Scientist: A phenylalanine on the target sits among side chains from two helices of our 94-residue minibinder. The target is a DUF4240 domain-containing protein from an unclassified Pseudofrankia.

Its sequence is: MDEESWEAWVRRYGLRPAATDLGEVRDMVRAETALGWDADVELMRVGCVQLFNAGALADVLTVWGAKGANFDAHCSIDIQLLCGAGLDEVKTHLWAARAYSEEATKALEYLLECEAAGDFEDFTVERWSRAMADYYETS

The starting binder is: MRDKNDLILELLKAILEDLLQKGSYGDLEDEDDMIDFMLAFLKKHKNDDLLKEVREVFSEEELEEILEEYANTALDHFIRRSGRGKYARIRRRR

A model of the two together, with the target as the first chain:
């Protein structure tokens, strides 16, 4: 079967990979991020959705890094995907990380700007996760 | 700021943020409108440190080509973001 990389990735892992597979997801997202403008943005985005669904605070800056890989990634990887652990939880996490991470400072600043603009008005982790599942289902 | 790719990314992000701050889509109907917006941004912000760095590395012709390449990406993102709380549909950029 001739399919795109992101389709094969979703078929292999689902949108909610087993906990033992999350290391592979993190490795893939970081590898694509390192490719910058050569990244497979659709594949990288799926990985970010998988990390969002896992909801680990430790993955917040991995998703932020992916969003910063290039302009298509900036546009395709929505700011809400940082917030799988919950909006308030991610804000608290990034605030604490500011002391030792310039990237955490940048991510928090952008997150707060987006929140002020209303981007989180109807946000819940459950609603966003369901919308991502609907996005990746073929009708 | 030294890497060409970083400068392009920062430029495109600055343009998109300026568009989002306006909060209005009414003047932007298609790719040509977006290109016009982006070119106006270059003129309006010509004295910003970012634009000075960009113009040290890229010719005007190169900048126009870059803006044309990403205009639809920026427009599509703005449309989706203006829907606030809406999620991406299955349909993809063509």
């Amino acid at each position: 079967m001739d399919e795109e990389s992101w389709e094969a990735w979703v078929r292999r892992y689902g949108l909610r990979p087993a906990a033992t597979d999350l290391g592979e997801v993190r490795d893939m997202v970081r590898a694509e991020t390192a490719l910058g403008w050569d990244a497979d943005v659709e594949l990288m985005r799926v990985g970010c959705v998988q990390l969002f669904n896992a909801g680990a605070l430790a993955d917040v800056l991995t998703v932020w890094g992916a969003k910063g890989a290039n302009f298509d990634a900036h546009c395709s990887i929505d700011i809400q995907l940082l917030c799988g652990a919950g909006l308030d939880e991610v804000k608290t996490h990034l605030w604490a990380a500011r002391a030792y991470s310039e990237e955490a400072t940048k991510a928090l600043e952008y997150l707060l700007e987006c929140e002020a603009a209303g981007d989180f008005e109807d946000f819940t982790v459950e609603r966003w996760s369901r919308a991502m599942a609907d996005y990746y289902e073929t009708s | 700021m030294r890497d060409k790719n970083d400068l392009i990314l920062e430029l495109l992000k600055a343009i998109l943020e300026d568009l989002l701050q306006k909060g209005s889509y009414g003047d932007l109907e298609d790719e040509d409108d977006m290109i016009d917006f982006m070119l106006a941004f270059l003129k309006k912000h010509k004295n910003d440190d970012l634009l000075k760095e960009v113009r040290e590395v890229f010719s005007e012709e190169e900048l126009e080509e870059i803006l044309e390449e990403y205009a639809n990406t920026a427009l599509d993102h703005f449309i989706r973001r203006s829907g606030r709380g809406k999620y991406a549909r299955i349909r993809r950029r063509r």

What surrounds that residue?

Colleague: That is the target's F71. The binder's L9, L12 and L16 meet it from helix 1, and Y70, T73 and A74 from helix 4. Nearby, the target's W37 lies against binder N5, I8, L9 and Y70. Every structure and binding outcome here is computed, not measured.

Scientist: Each mutant is compared with its parent, the best design so far. Going by the predictions, would I regret ordering K13I+Y70F?

Colleague: Probably; predicted binding gets much worse. In the parent, K13 rests against the target's H74, and Y70 against its W37 and F71. The mutant has no reliable pose. It loses both a charge and a hydroxyl, and either edit could be responsible.

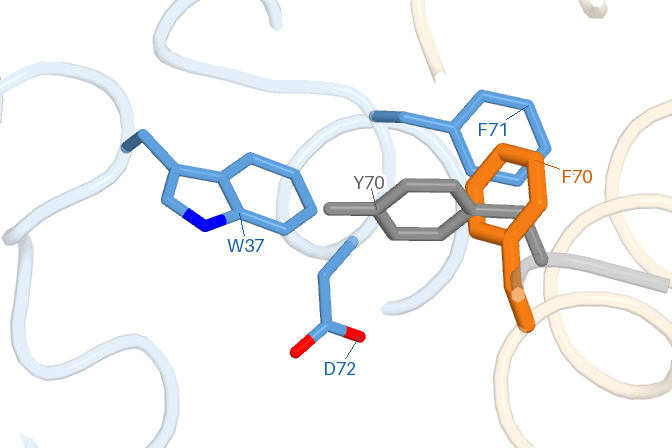
Y70F beside target W37, F71 and D72, with the old side chain gray, the new one orange and target residues blue. Only one of the repeated predictions is pictured each time, with dashes for its possible hydrogen bonds; the discussion ignores those that don't recur across predictions.

Scientist: Does L12E+Y87F hold onto the target as well in the model?

Colleague: No, far less well, with no convincing placement. L12 normally touches the target's F71, while Y87, in the binder's tail loop, meets target W128, A131 and M132. I suspect the carboxylate beside an aromatic ring more than the missing hydroxyl, but the edits come together.

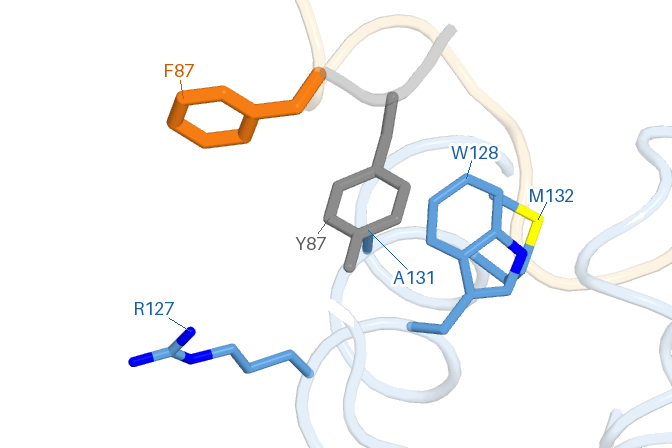
Y87F near target R127, W128, A131 and M132, with the mutant laid onto the parent's pose.

Scientist: Label L9Y+K13M+T73S as a gain, loss or neutral for predicted binding.

Colleague: Gain, and it becomes the parent. Y9 keeps leucine's partners, target W37, N70 and F71, but offers them a broad ring. M13 still touches target H74 and now reaches F71 too. S73 gives up threonine's contact with F71 while keeping the hydrogen bond to target D72, which binder Y70 now also touches. Better nonpolar cover around F71 may explain it, though no single edit can take the credit.

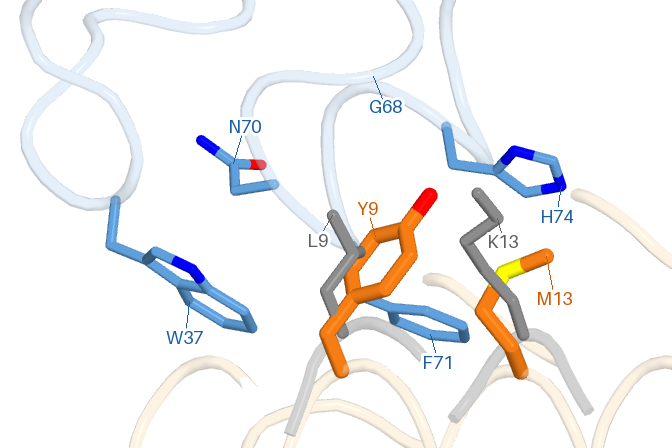
L9Y and K13M among target W37, G68, N70, F71 and H74.

Scientist: Should L12V+Y70G+R80I be considered a predicted downgrade from that parent?

Colleague: Yes, a severe one, and the pose is uncertain. Valine shortens a side chain that touches the target's F71, and glycine removes the ring lying against its W37, F71 and D72. Isoleucine can make neither R80's hydrogen bond to the target's C75 backbone nor its salt bridge with D78. Any of these could hurt.

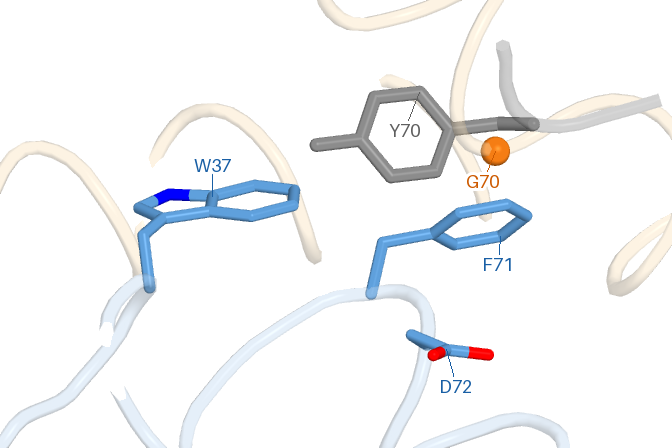
Y70G beside target W37, F71 and D72.

Scientist: I'm curious whether L12Q+R84M+Y87Q is expected to bind more firmly.

Colleague: No, much less firmly, without a dependable pose. In the parent, R84 only grazes target G118 and E121, and Y87 lies against target R127 and W128. Glutamine at 12 replaces a nonpolar partner of the target's F71 with a polar amide, a plausible cost, although the tail edits may contribute.

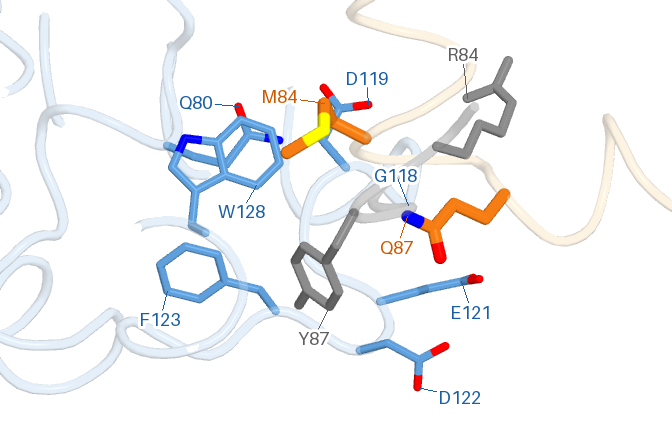
Y87Q and R84M near target G118, D119, E121 and W128, with the mutant laid onto the parent's pose.

Scientist: Would the predictions make me regret ordering M13H+R81K?

Colleague: Probably; modelled binding drops sharply. K81 keeps arginine's packing and salt bridge with the target's D119. H13 keeps target H74 but loses F71. That suggests methionine's flexible, nonpolar reach matters, though lysine may also be an imperfect substitute for arginine.

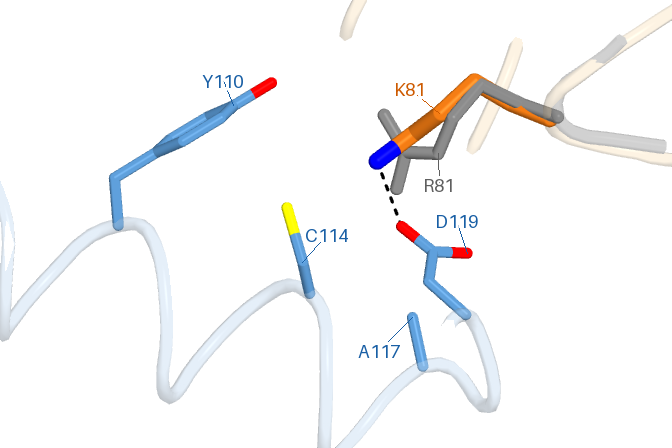
R81K near target Y110, C114, A117 and D119.

Scientist: Is G85E+K86F predicted to hold on as well as the parent?

Colleague: Yes, about as well, so the parent stays. G85 only brushes target G118, D119 and E121, and E85 has no lasting partner. Position 86 trades a glancing contact with target D122 for one with A131, and binder Y87 leaves target W128. These loop contacts seem to contribute little.

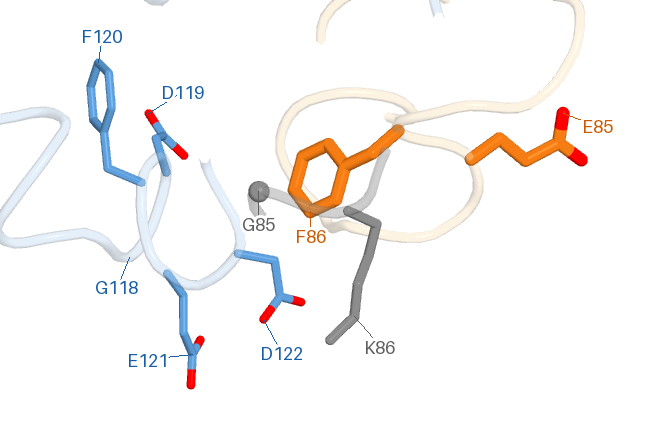
K86F and G85E near target G118, D119, F120, E121 and D122.

Scientist: How would you label I8K+Y70H for predicted binding: gain, loss or neutral?

Colleague: Gain, so both edits carry forward into a new parent. K8 still lies against the target's W37, as lysine's long hydrocarbon stem allows. H70 keeps a ring against target W37 and F71, and hydrogen-bonds to D72 where tyrosine only touched it. Binder N5 gains a backbone hydrogen bond with W37, and S73 settles against D72, while R81 loses its packing against target D119. The added hydrogen bonds may be what helps, but neither edit appears alone.

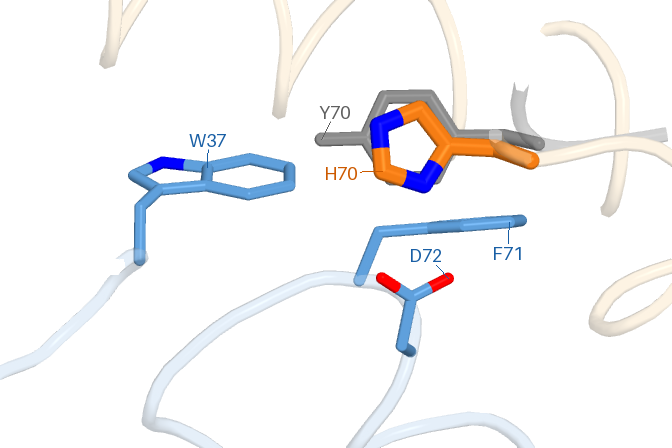
Y70H beside target W37, F71 and D72.

Scientist: Does R84G+I90K count as a downgrade in the predictions?

Colleague: No, essentially a lateral move, and the parent stands. Neither loop position has a steady partner before or after. The pose shifts and binder R91 leaves the target's Y135, at no apparent cost.

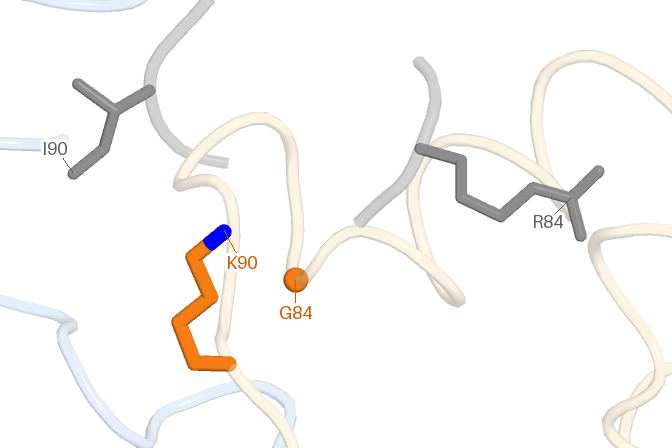
I90K and R84G, with the old binder laid onto the new pose and no target residue close enough to draw.

Scientist: Does L39M+Y87P+R93K leave the target bound more firmly in the model?

Colleague: No, about as firmly, so it isn't kept. Position 39, in helix 2, and position 93 stay out of steady contact. The pose shifts, and P87 meets target W128, A131 and M132, where this parent's tyrosine has no stable contact. Binder R81 regains packing against target D119, R84 hydrogen-bonds to the target's A117 backbone, and R91 leaves Y135. The new contacts bring no net benefit.

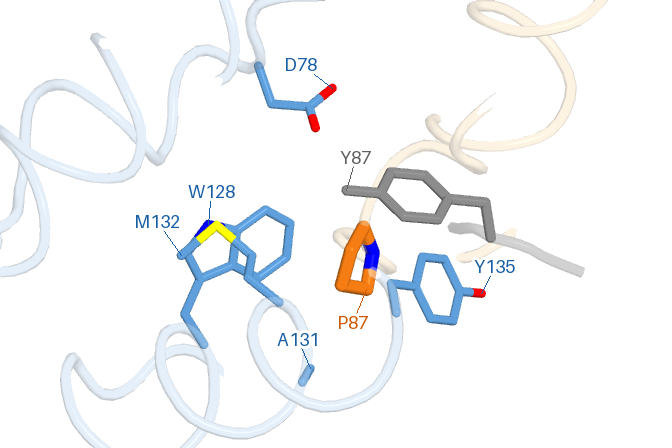
Y87P near target D78, W128, A131, M132 and Y135, with the old binder laid onto the new pose.

Scientist: Is Y87P+I90K+R93K an order I'd regret, judging by computed binding?

Colleague: Not really; it is about unchanged, as is our choice of parent. In a shifted pose, P87 picks up target A131 and M132, and K90 meets target Y135 while R91 lets go of it. R81 again nestles against target D119, and K93 stays free. The tail appears able to swap partners with little consequence.

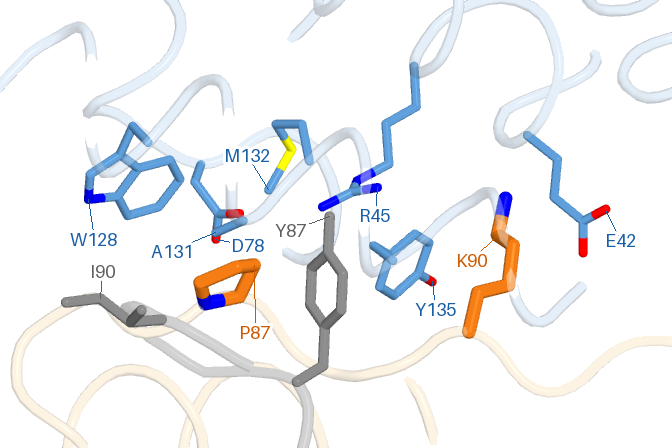
Y87P and I90K near target W128, A131, M132 and Y135, with the old binder laid onto the new pose.

Scientist: Is K8H+A74F+R89Q expected to keep the parent's hold on the target?

Colleague: No, its predicted hold is far weaker. H8 still touches the target's W37, and position 89 has no steady partner either way. Binder F74 meets target F71 as alanine does, but with much more bulk. Neighbouring S73 shifts its packing from target D72 to F71, and R91 loses Y135. Crowding at 74 is my guess, though the edit at 8 could matter too.

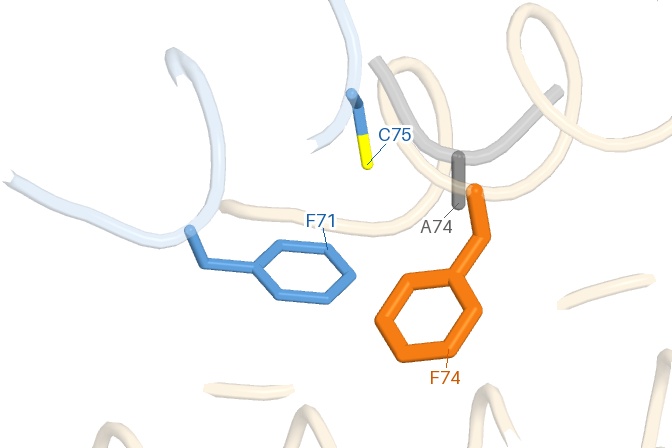
A74F beside target F71 and C75.

Scientist: Gain, loss or neutral: what is the predicted label for L12I+H77F?

Colleague: Loss, and a large one. I12 still touches the target's F71, and F77 its C75, but phenylalanine cannot make histidine's hydrogen bond to the C75 backbone. Binder N5 also loses its backbone bond with target W37, and R91 leaves Y135. The missing bonds may explain it, as may isoleucine's branching close to the helix backbone.

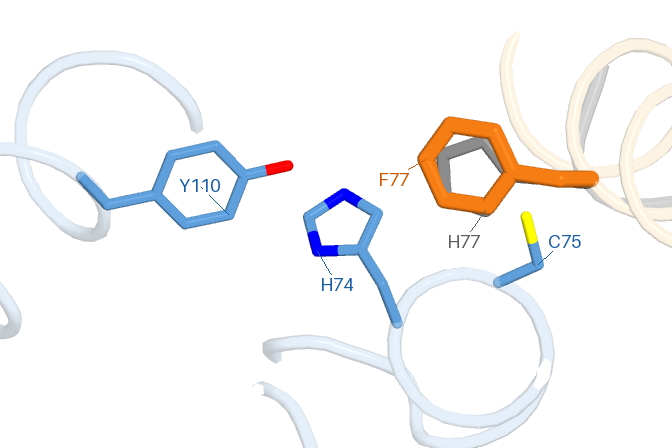
H77F near target H74, C75 and Y110.

Scientist: Would you call Y9M+S73R+R80K a predicted downgrade?

Colleague: Yes, a downgrade. M9 keeps tyrosine's target partners, and K80 keeps arginine's bonds to the target's C75 backbone and D78. R73 loses the hydrogen bond to target D72 but gains one to S76 and a salt bridge with E42. The pose shifts, with R81 settling against target D119 and R91 leaving Y135. The contacts alone don't explain the decline; perhaps the ring at 9 or the small serine at 73 fits better.

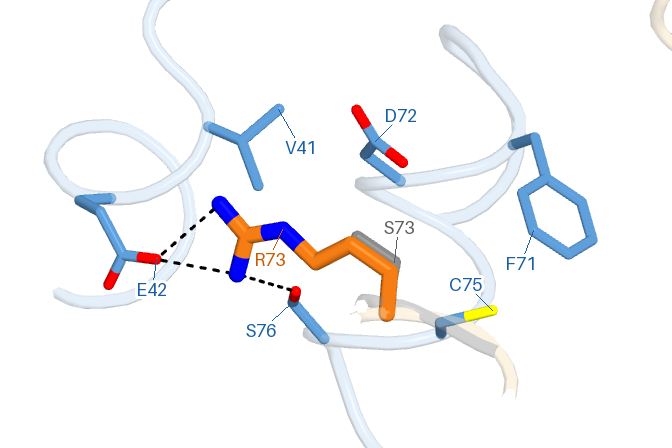
S73R among target V41, E42, F71, D72, C75 and S76.

Scientist: I'd like to know whether L12I+H70N+I90F is modelled as binding more firmly.

Colleague: No, far less firmly, and no trustworthy pose emerges. Position 90 has no steady partner in the parent, so I would look to the two residues touching the target's F71. Isoleucine changes the shape at 12. Asparagine at 70 can form hydrogen bonds but lacks the ring that lies against target W37 and F71.

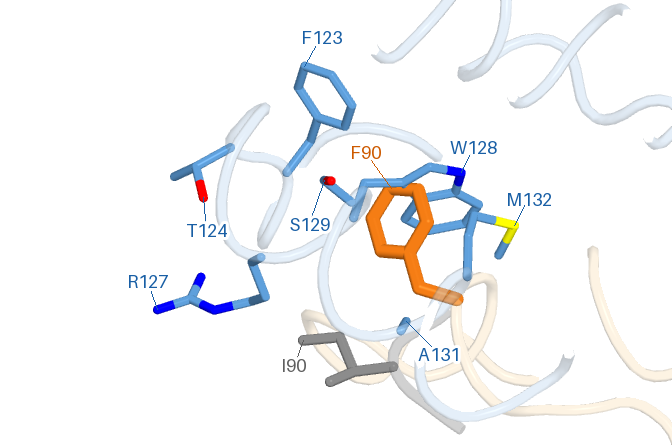
I90F near target R127, W128, A131 and M132, with the mutant laid onto the parent's pose.

Scientist: On predicted binding, would I regret ordering Y87P+R93K?

Colleague: Not really; it stays about level, and we keep the parent. Neither position holds the target steadily before or after. Binder R91 again leaves target Y135 without a penalty, suggesting that contact is dispensable.

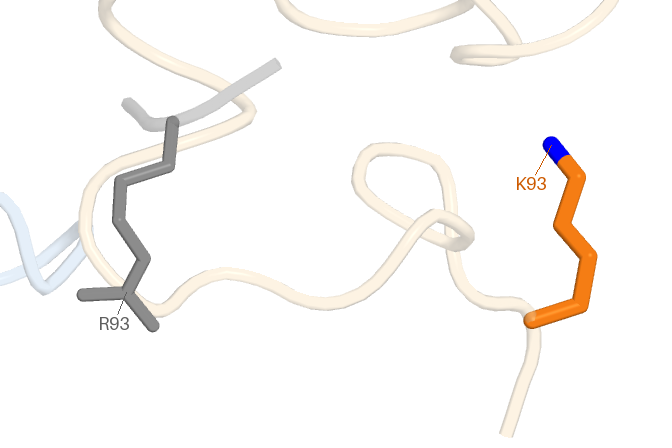
R93K, with the old binder laid onto the new pose and no target residue close enough to draw.

Scientist: Does L12E+R91F hold on as well as the parent in the model?

Colleague: No, it holds on less well. F91 keeps arginine's contact with target Y135 and adds R45, W128 and M132. E12 still touches the target's F71, but puts a charge against its ring. That likely outweighs anything the tail adds, although the two edits aren't separated.

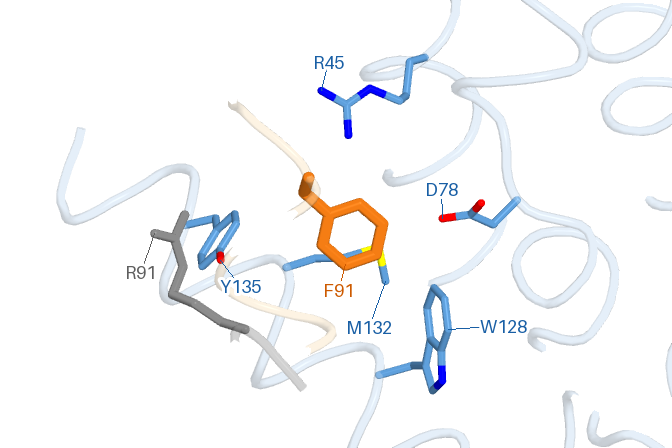
R91F near target R45, D78, W128, M132 and Y135, with the old binder laid onto the new pose.

Scientist: Which design comes out best overall?

Colleague: The one carrying I8K+L9Y+K13M+Y70H+T73S. Its predicted binding is far better than the starting design's, and its interface is modelled with confidence.

Its sequence is: MRDKNDLKYELLMAILEDLLQKGSYGDLEDEDDMIDFMLAFLKKHKNDDLLKEVREVFSEEELEEILEEHANSALDHFIRRSGRGKYARIRRRR

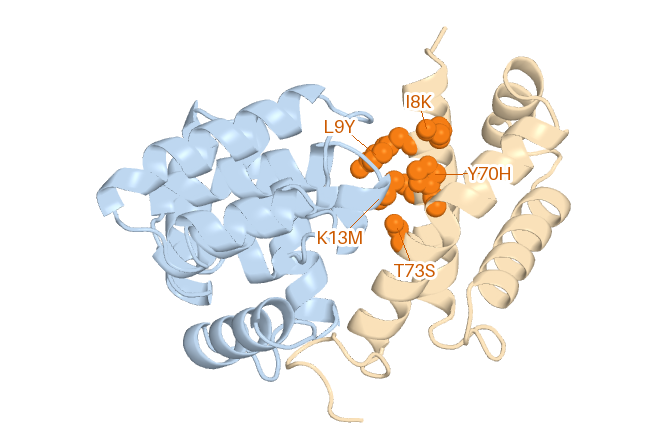
The whole final complex, with the target pale blue, the binder pale orange and side chains that differ from the start as orange spheres.

Scientist: So what does this target want from a binder?

Colleague: The predictions favor close, mostly nonpolar cover of the target's F71 and W37. On binder helix 1, that means an aromatic Y9, a flexible M13 and leucines at 12 and 16, with N5 and K8 alongside W37. Every mutant that replaces L12 fares worse, even with isoleucine, though always in company with other edits.

On helix 4, they favor a ring at 70 that can also hydrogen-bond to target D72, a small hydroxyl-bearing residue at 73 for that same aspartate, and a small A74. Binder H77 and R80 supply hydrogen bonds to the target's C75 backbone, while R80 and R81 pair with its D78 and D119.

They argue against charged or polar residues at 12, bulk at 73 or 74, losing the ring at 70, and purely nonpolar replacements at 77 or 80. Extra contacts from the tail loop bring no predicted gain in these mutants, so the two helices around the target's F71 deserve the attention.